# Mutations in a minibinder against a Haloprofundus zinc finger protein

The target is a small CPxCG-related zinc finger protein from Haloprofundus.

Target sequence: MDPTTGAMDPKTKRQHECAIAVPRTERDAAVELIRDDILSELTEECPECGHYATLSTYEPTFFEGRDPEKISVAFTCPSCEWPIGLNL

Starting binder: SPSRSAFAFLSREKLEAFRSIIANSIEVVERDIRITEEELRRAGGGEEAEELRRDLASLRRALARYNQMYRNVEAIL

Computed backbone of the complex, before any changes:
């Protein structure tokens, strides 16, 4: 909970909705697969700010969930940091 | 909706790797749902319960997306 607002901000909530989870030991391989093999084939507008780019340019953002053996990753717009959904 | 053409270029090995990633994500979200449901049962009324309900709705939306992606990958394999 963000103590300054008393509620989770929309970007952080979106990150949780869009994230994938992987074992920590597989983090780099998973990011490589998603970014280099899947996102590289997609060019779309960011739904929040309109930034038009190949999705492989999106930045991986890592965060911890409740499972200490796993790491969560979301891919965020390089212009406004809005997370993308992987609805493939 | 997202283009499915990205899957057309993946080898079977990479599709199976992606399926494994989705399966891991399903496990995490299902666990988080169970924990959040228990926390909601223990909560009083008011803001805590409302925040937990919003969290639960968000987790259920994520689970639905992962299940659909899992089915989409399975349909290709």

All structures and effects on binding described here are computed predictions, not measurements.

## S58F + R65M + Y66L

In the binder's third helix, Ser58 grazes target Lys13 and Glu17, Arg65 packs against target Asn87, and Tyr66 hydrogen-bonds to the target's Ala19 backbone. The mutant is expected to be a weaker binder. Phe58 and Met65 find new packing, but Leu66 lacks the hydrogen bond, and binder Phe18 and Ile21 lose hydrophobic contacts, which may outweigh the additions. The starting design remains the incumbent, the best design so far.

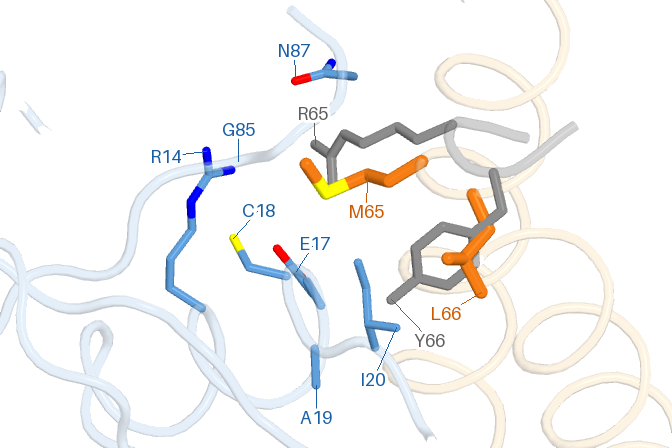
R65M and Y66L near target Cys18, Ala19 and Asn87, with old side chains gray, new ones orange and target residues blue. Dashes in these pictures mark polar contacts in a single prediction; only those that persist from model to model count as bonds in the text.

## I21F + Q68R

Binder Ile21, in the second helix, rests on target Ile20, Val22 and Ala30, while Gln68, in the third, has no steady partner. The pair is expected to enhance affinity and is carried forward. Phe21 spans target Val22, Glu26, Ala30 and Leu33, and Arg68 hydrogen-bonds to target Asn87. The ring probably covers this largely nonpolar patch more fully, although either mutation could be responsible.

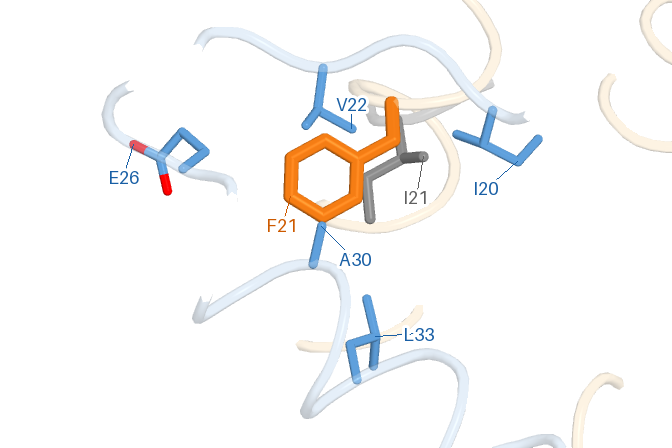
I21F among target Ile20, Val22, Glu26, Ala30 and Leu33.

## S1N + F21L + R31A

Binder Ser1 has no stable contact, Phe21 covers the target's Val22–Leu33 patch, and Arg31 brushes target Arg66 and Asp67. The result is a large predicted loss. Leu21 keeps target Val22 and Ala30 but no longer reaches Glu26 or Leu33, and neither Asn1 nor Ala31 engages the target. Reduced coverage at position 21 is a plausible cause.

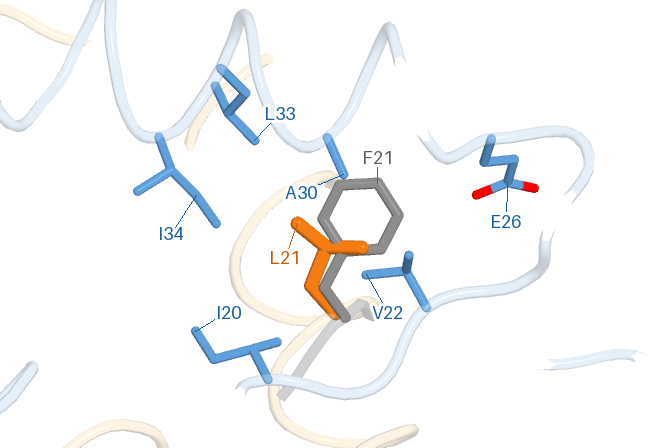
F21L facing target Val22, Glu26, Ala30 and Leu33.

## A17K + N24G + M69I

Binder Ala17 lightly touches target Leu33, Asn24 hydrogen-bonds to target Lys70 and the Ala21 backbone, and Met69 packs on target Leu86 and Leu88. This mutant is expected to be a stronger binder and becomes the incumbent. Lys17 forms a salt bridge with target Glu26 and lies along Leu33, a good fit for a charged tip on a nonpolar stem. Gly24 gives up the hydrogen bonds, Ile69 retains target Leu88, and binder Phe21 gains target Pro23. The individual contributions are unresolved.

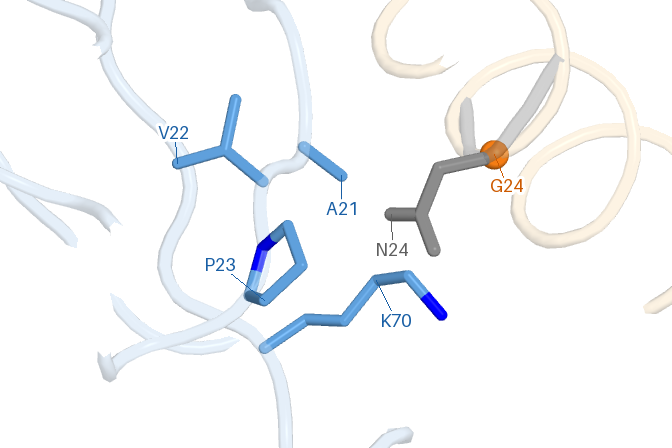
N24G beside target Ala21, Pro23 and Lys70.

## F9M + F21W

Binder Phe9, in the loop after the first helix, leans on target Glu41, and Phe21 occupies the patch around target Val22. Predicted affinity is essentially unchanged, and the incumbent stays. Met9 preserves the Glu41 contact. Trp21 hydrogen-bonds to target Glu26 and reaches Ala29 but loses Pro23, while binder Lys17 leaves target Leu33. These exchanges may roughly cancel.

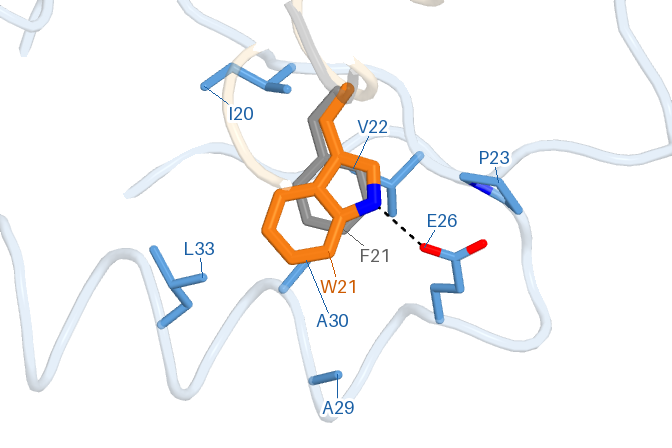
F21W with target Val22, Pro23, Glu26, Ala29 and Leu33.

## K14R + F21E + I69V

Binder Lys14 pairs with target Asp37 and packs on Leu33, Phe21 covers the adjoining patch, and Ile69 contacts target Leu88. The mutations are expected to reduce affinity sharply and are dropped. No reliable complex is modelled, so new contacts are unknown. Glu21 is the likeliest cause, since it would put a negative charge on a hydrophobic surface beside target Glu26.

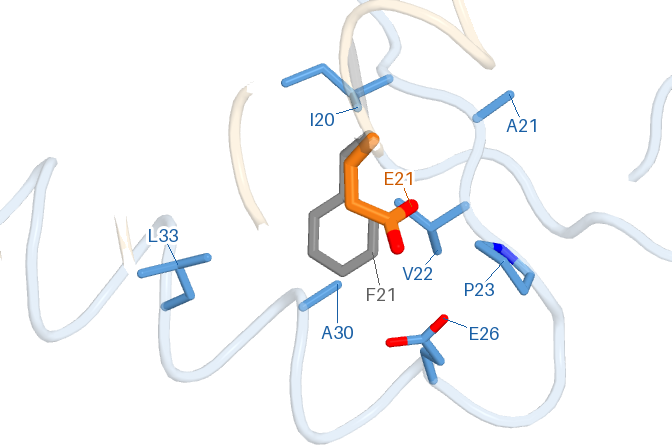
F21E overlaid on the incumbent's pose, near target Val22, Glu26 and Leu33.

## S3V + F9M

Binder Ser3, in the first helix, touches target Leu88, and Phe9 touches target Glu41. Neither a gain nor a loss is predicted, so the incumbent is retained. Val3 adds target Leu42 as binder Ala6 loses it, and Met9 again holds target Glu41. The contacts seem to be redistributed with little net effect.

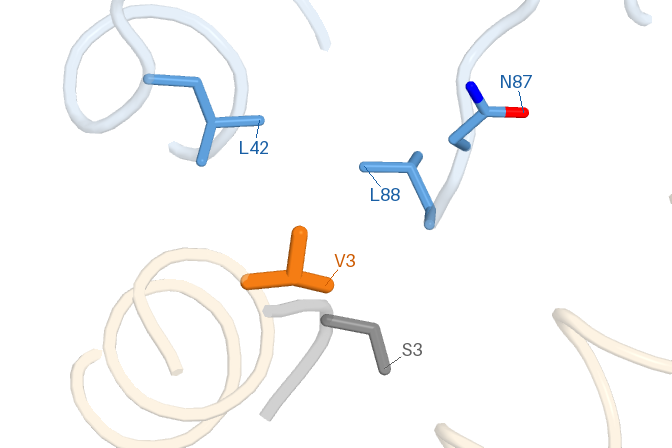
S3V next to target Leu42, Asn87 and Leu88.

## E51L + R61S

In the binder's third helix, Glu51 skims target Met8, while Arg61 packs against target Glu17 and forms a salt bridge with it. A weaker binder is expected, and the mutant is set aside. Leu51 only grazes target Ala7, and Ser61 has no steady contact. Losing the charge pair is the simplest explanation, even though binder Ser58 now packs on Glu17.

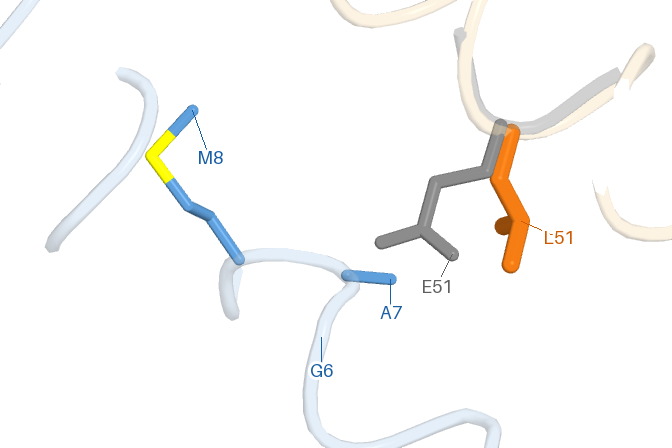
E51L near target Gly6, Ala7 and Met8.

## F18Y + D55Q

Binder Phe18 sits against target Ile34, Ile38 and Leu88, and Asp55 lies at the fringe, near target Met8 and Lys13. The combination gives a predicted loss. Tyr18 keeps the packing and adds target Leu33, whereas Gln55 has no partner and binder Phe7 loses target Ile38. A hydroxyl may be costly to bury among these aliphatic side chains.

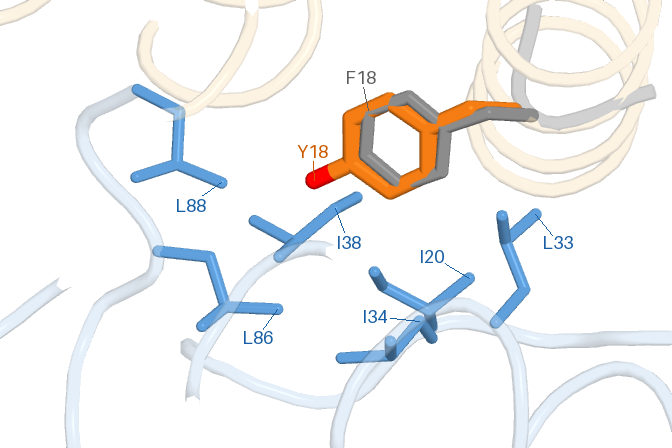
F18Y among target Leu33, Ile34, Ile38 and Leu88.

## S3T + I22T + L59I

Binder Ser3 contacts target Leu88, Ile22 packs on Ile20 in a target strand, and Leu59 makes no lasting contact. These mutations are expected to reduce affinity. Thr3 gains a hydrogen bond to the target's Asn87 backbone and Ile59 remains uninvolved, but Thr22 scarcely reaches target Ile20. The smaller, more polar side chain probably covers that residue poorly.

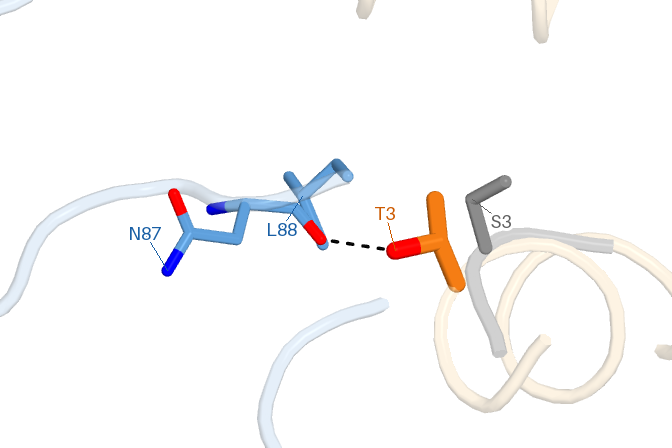
S3T beside target Asn87 and Leu88.

## F9I + L10D + N72S

In the binder's first loop, Phe9 rests on target Glu41 and Leu10 on target Asp37 and Ile38; farther along, Asn72 hydrogen-bonds to the target's Leu88 backbone. The mutant is expected to be a weaker binder. Ser72 preserves the hydrogen bond and Ile9 shifts to target Asp37. Asp10 loses the packing and brings its negative charge close to that same aspartate, making repulsion a likely contributor.

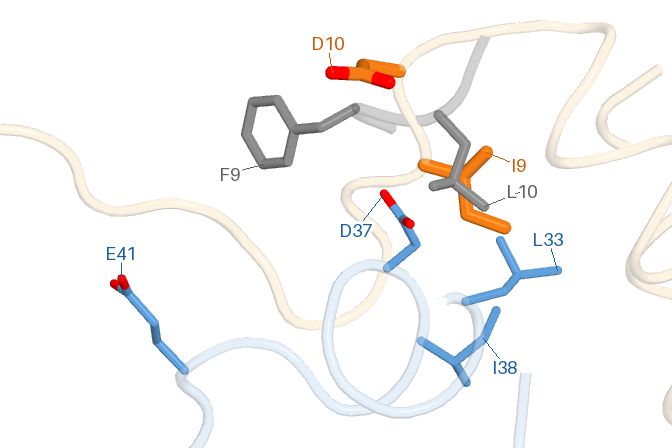
L10D and F9I facing target Asp37, Ile38 and Glu41.

## G24E + R31K

In the binder's second helix, Gly24 lies loosely against target Ala21 and Lys70, and Arg31 now forms a salt bridge with target Asp67. Affinity is expected to stay about level, leaving the incumbent in place. Glu24 packs on target Pro23 and, along with binder Glu27, pairs with target Lys70, while Lys31 loses Asp67. The new charge pairs may simply offset the old one.

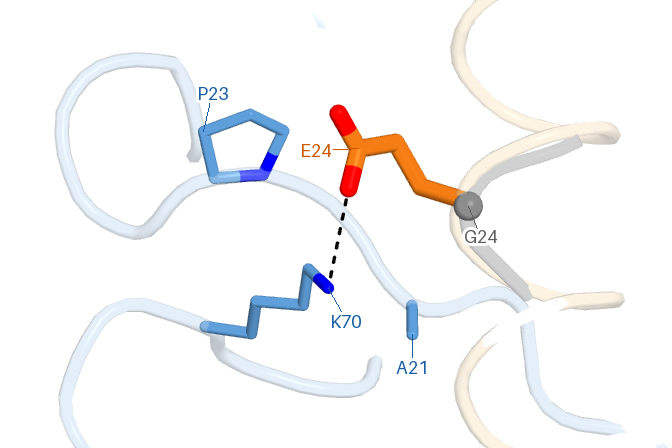
G24E with target Ala21, Pro23 and Lys70.

## L10A + S25V

Binder Leu10 packs on target Asp37 and Ile38, and Ser25 hydrogen-bonds to the target's Ala21 backbone. A large loss is predicted, with no dependable binding arrangement. Alanine would leave Ile38 less covered, and valine has no hydroxyl to offer the backbone. Either could account for the result.

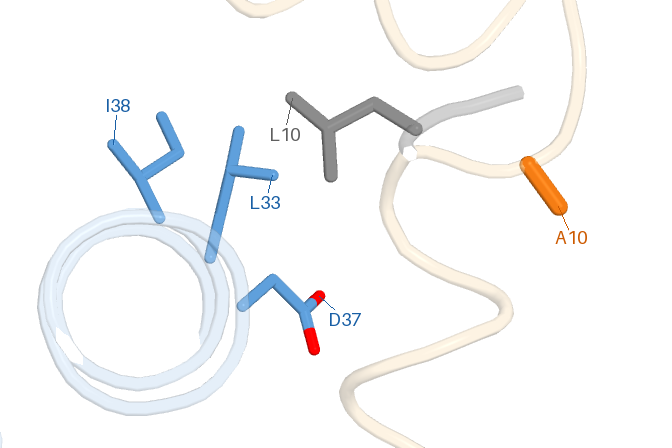
L10A overlaid on the incumbent's pose, near target Leu33, Asp37 and Ile38.

## F7M + E39P + N72Y

Binder Phe7 packs on target Ile38, Glu39 brushes target Arg66, and Asn72 holds the target's Leu88 backbone. Together, the mutations are expected to reduce affinity. Met7 reaches target Ile38 and Leu88, but Pro39 and Tyr72 make no steady contact, and binder Phe18 loses Leu88. The missing hydrogen bond may matter, as may a proline that could distort the second helix.

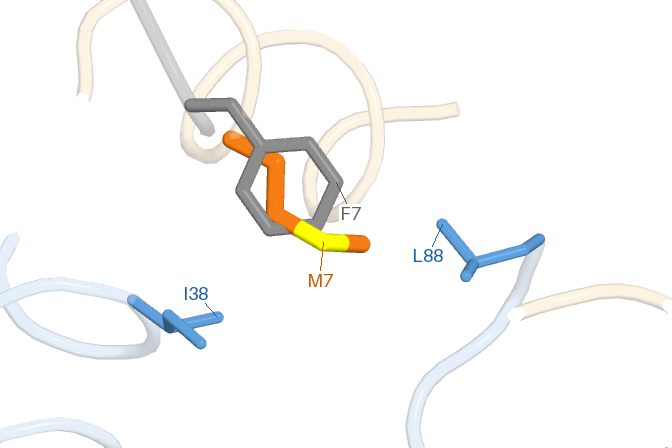
F7M against target Ile38 and Leu88.

## S1N + S25T + Y66L

Binder Ser1 has no regular partner, Ser25 hydrogen-bonds to the target's Ala21 backbone, and Tyr66 both packs on target Ala19 and bonds to its backbone. The outcome is a predicted gain, and this mutant becomes the incumbent. Thr25 keeps the hydrogen bond and adds packing on target Ile20, while Asn1 and Leu66 have no stable contacts. Threonine's extra methyl group is the most apparent explanation, though it is not tested alone. Y66L also appeared in a mutant with a predicted loss, so its own effect is uncertain.

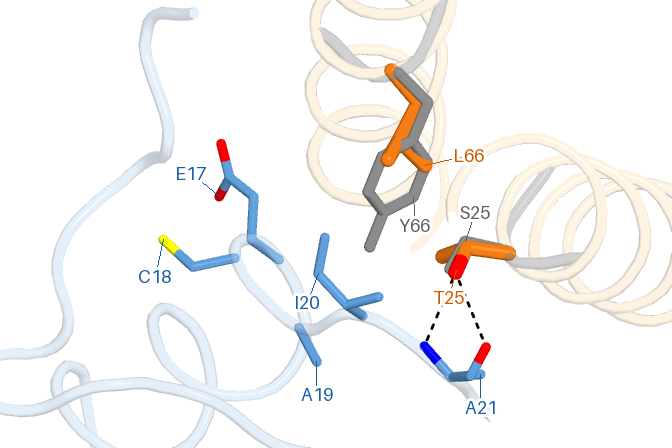
S25T and Y66L along target Ala19, Ile20 and Ala21.

## F21W + I22Y + D55N

Binder Phe21 covers the patch around target Val22, Ile22 packs on target Ile20, and Asp55 has no steady contact. This combination is expected to be a weaker binder. Trp21 again trades target Pro23 for a hydrogen bond to Glu26, Tyr22 keeps target Ile20, and Asn55 bonds to the target's Gly6 backbone. Because F21W was tolerated alongside F9M, crowding by neighboring large rings is possible, but the contacts give no clear explanation.

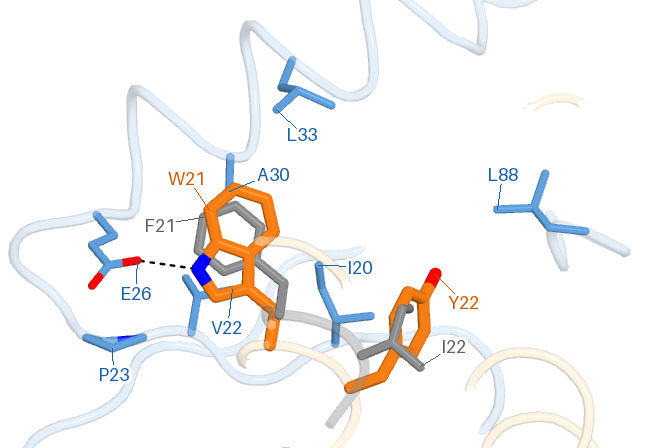
F21W and I22Y near target Ile20, Val22, Pro23 and Glu26.

## T25W + E48Y

Binder Thr25 fits against target Ile20 and the Ala21 backbone, whereas Glu48, in the third helix, does not engage the target. The mutant is expected to be a much weaker binder, and its placement cannot be modelled reliably. Tryptophan probably cannot fit so close to the target strand, and it removes the bonding hydroxyl.

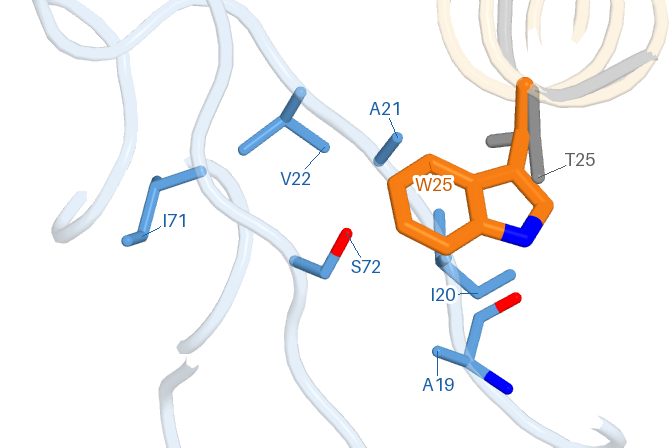
T25W overlaid on the incumbent's pose, beside target Ile20, Ala21 and Val22.

## L10R + V28W

Binder Leu10 lies on target Asp37 and Ile38, and Val28 packs against target Lys70. The pair is expected to reduce affinity severely, and no credible complex emerges. Although arginine could in principle pair with Asp37, it may be a poor cover for Ile38. Trp28 could also crowd the neighboring target strands.

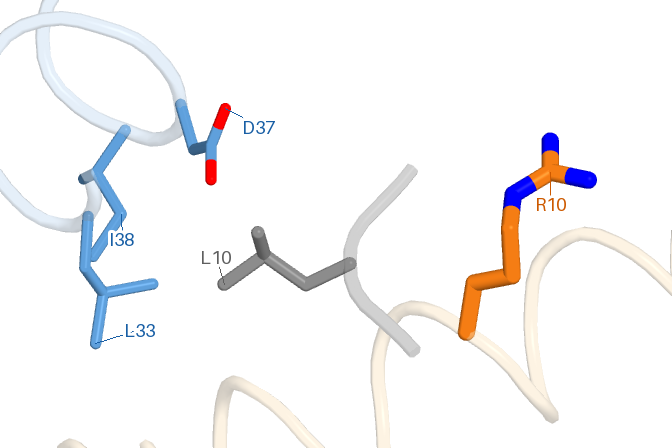
L10R overlaid on the incumbent's pose, facing target Leu33, Asp37 and Ile38.

## S5H + F7I + T25Q

Binder Ser5 grazes target Glu41, Phe7 packs on target Ile38 and Leu88, and Thr25 bonds to the target's Ala21 backbone. The predicted loss is large, and the binding arrangement is unresolved. Glutamine may be too long to reproduce the close hydrogen bond, and Ile7 may cover less hydrophobic surface. The incumbent stands.

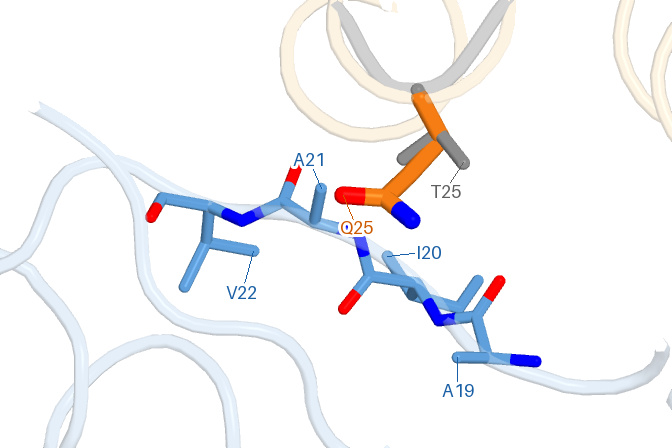
T25Q overlaid on the incumbent's pose, near target Ala19, Ile20, Ala21 and Val22.

## The final design and what the target favors

The best design carries S1N + A17K + I21F + N24G + S25T + Y66L + Q68R + M69I. It is expected to be a much stronger binder than the starting design, and its interface is modelled with confidence.

Final binder: NPSRSAFAFLSREKLEKFRSFIAGTIEVVERDIRITEEELRRAGGGEEAEELRRDLASLRRALARLNRIYRNVEAIL

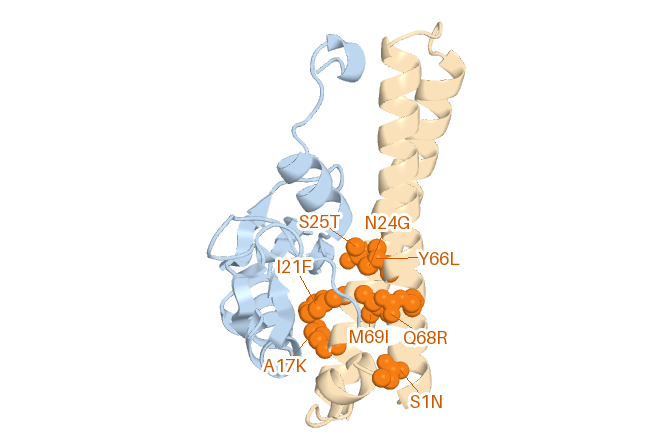
The final complex, with the target pale blue, the binder pale orange and side chains that differ from the start as orange spheres.

The predictions favor a hydrophobic center, with binder Phe7, Leu10, Phe18 and Ile69 together covering target Ile34, Ile38, Leu86 and Leu88. Binder position 21 suits an aromatic ring over target Val22, Ala30 and Leu33, with phenylalanine the safest choice. Along the target strand, they favor isoleucine at binder position 22 and a small hydroxyl side chain at 25, preferably threonine, which reaches both Ile20 and the Ala21 backbone.

Around this center, the favored design pairs binder Lys14, Lys17 and Arg61 with target Asp37, Glu26 and Glu17, respectively, and bonds binder Asn72 to the target's Leu88 backbone. Binder positions 9 and 24 appear more tolerant.

Since the mutations come in groups, the cautions are inferences. The predictions argue against small or charged residues at binder position 10, leucine or glutamate at 21, added polarity at 18 or 22, removal of the charge at 61, and bulky or hydroxyl-free side chains at 25.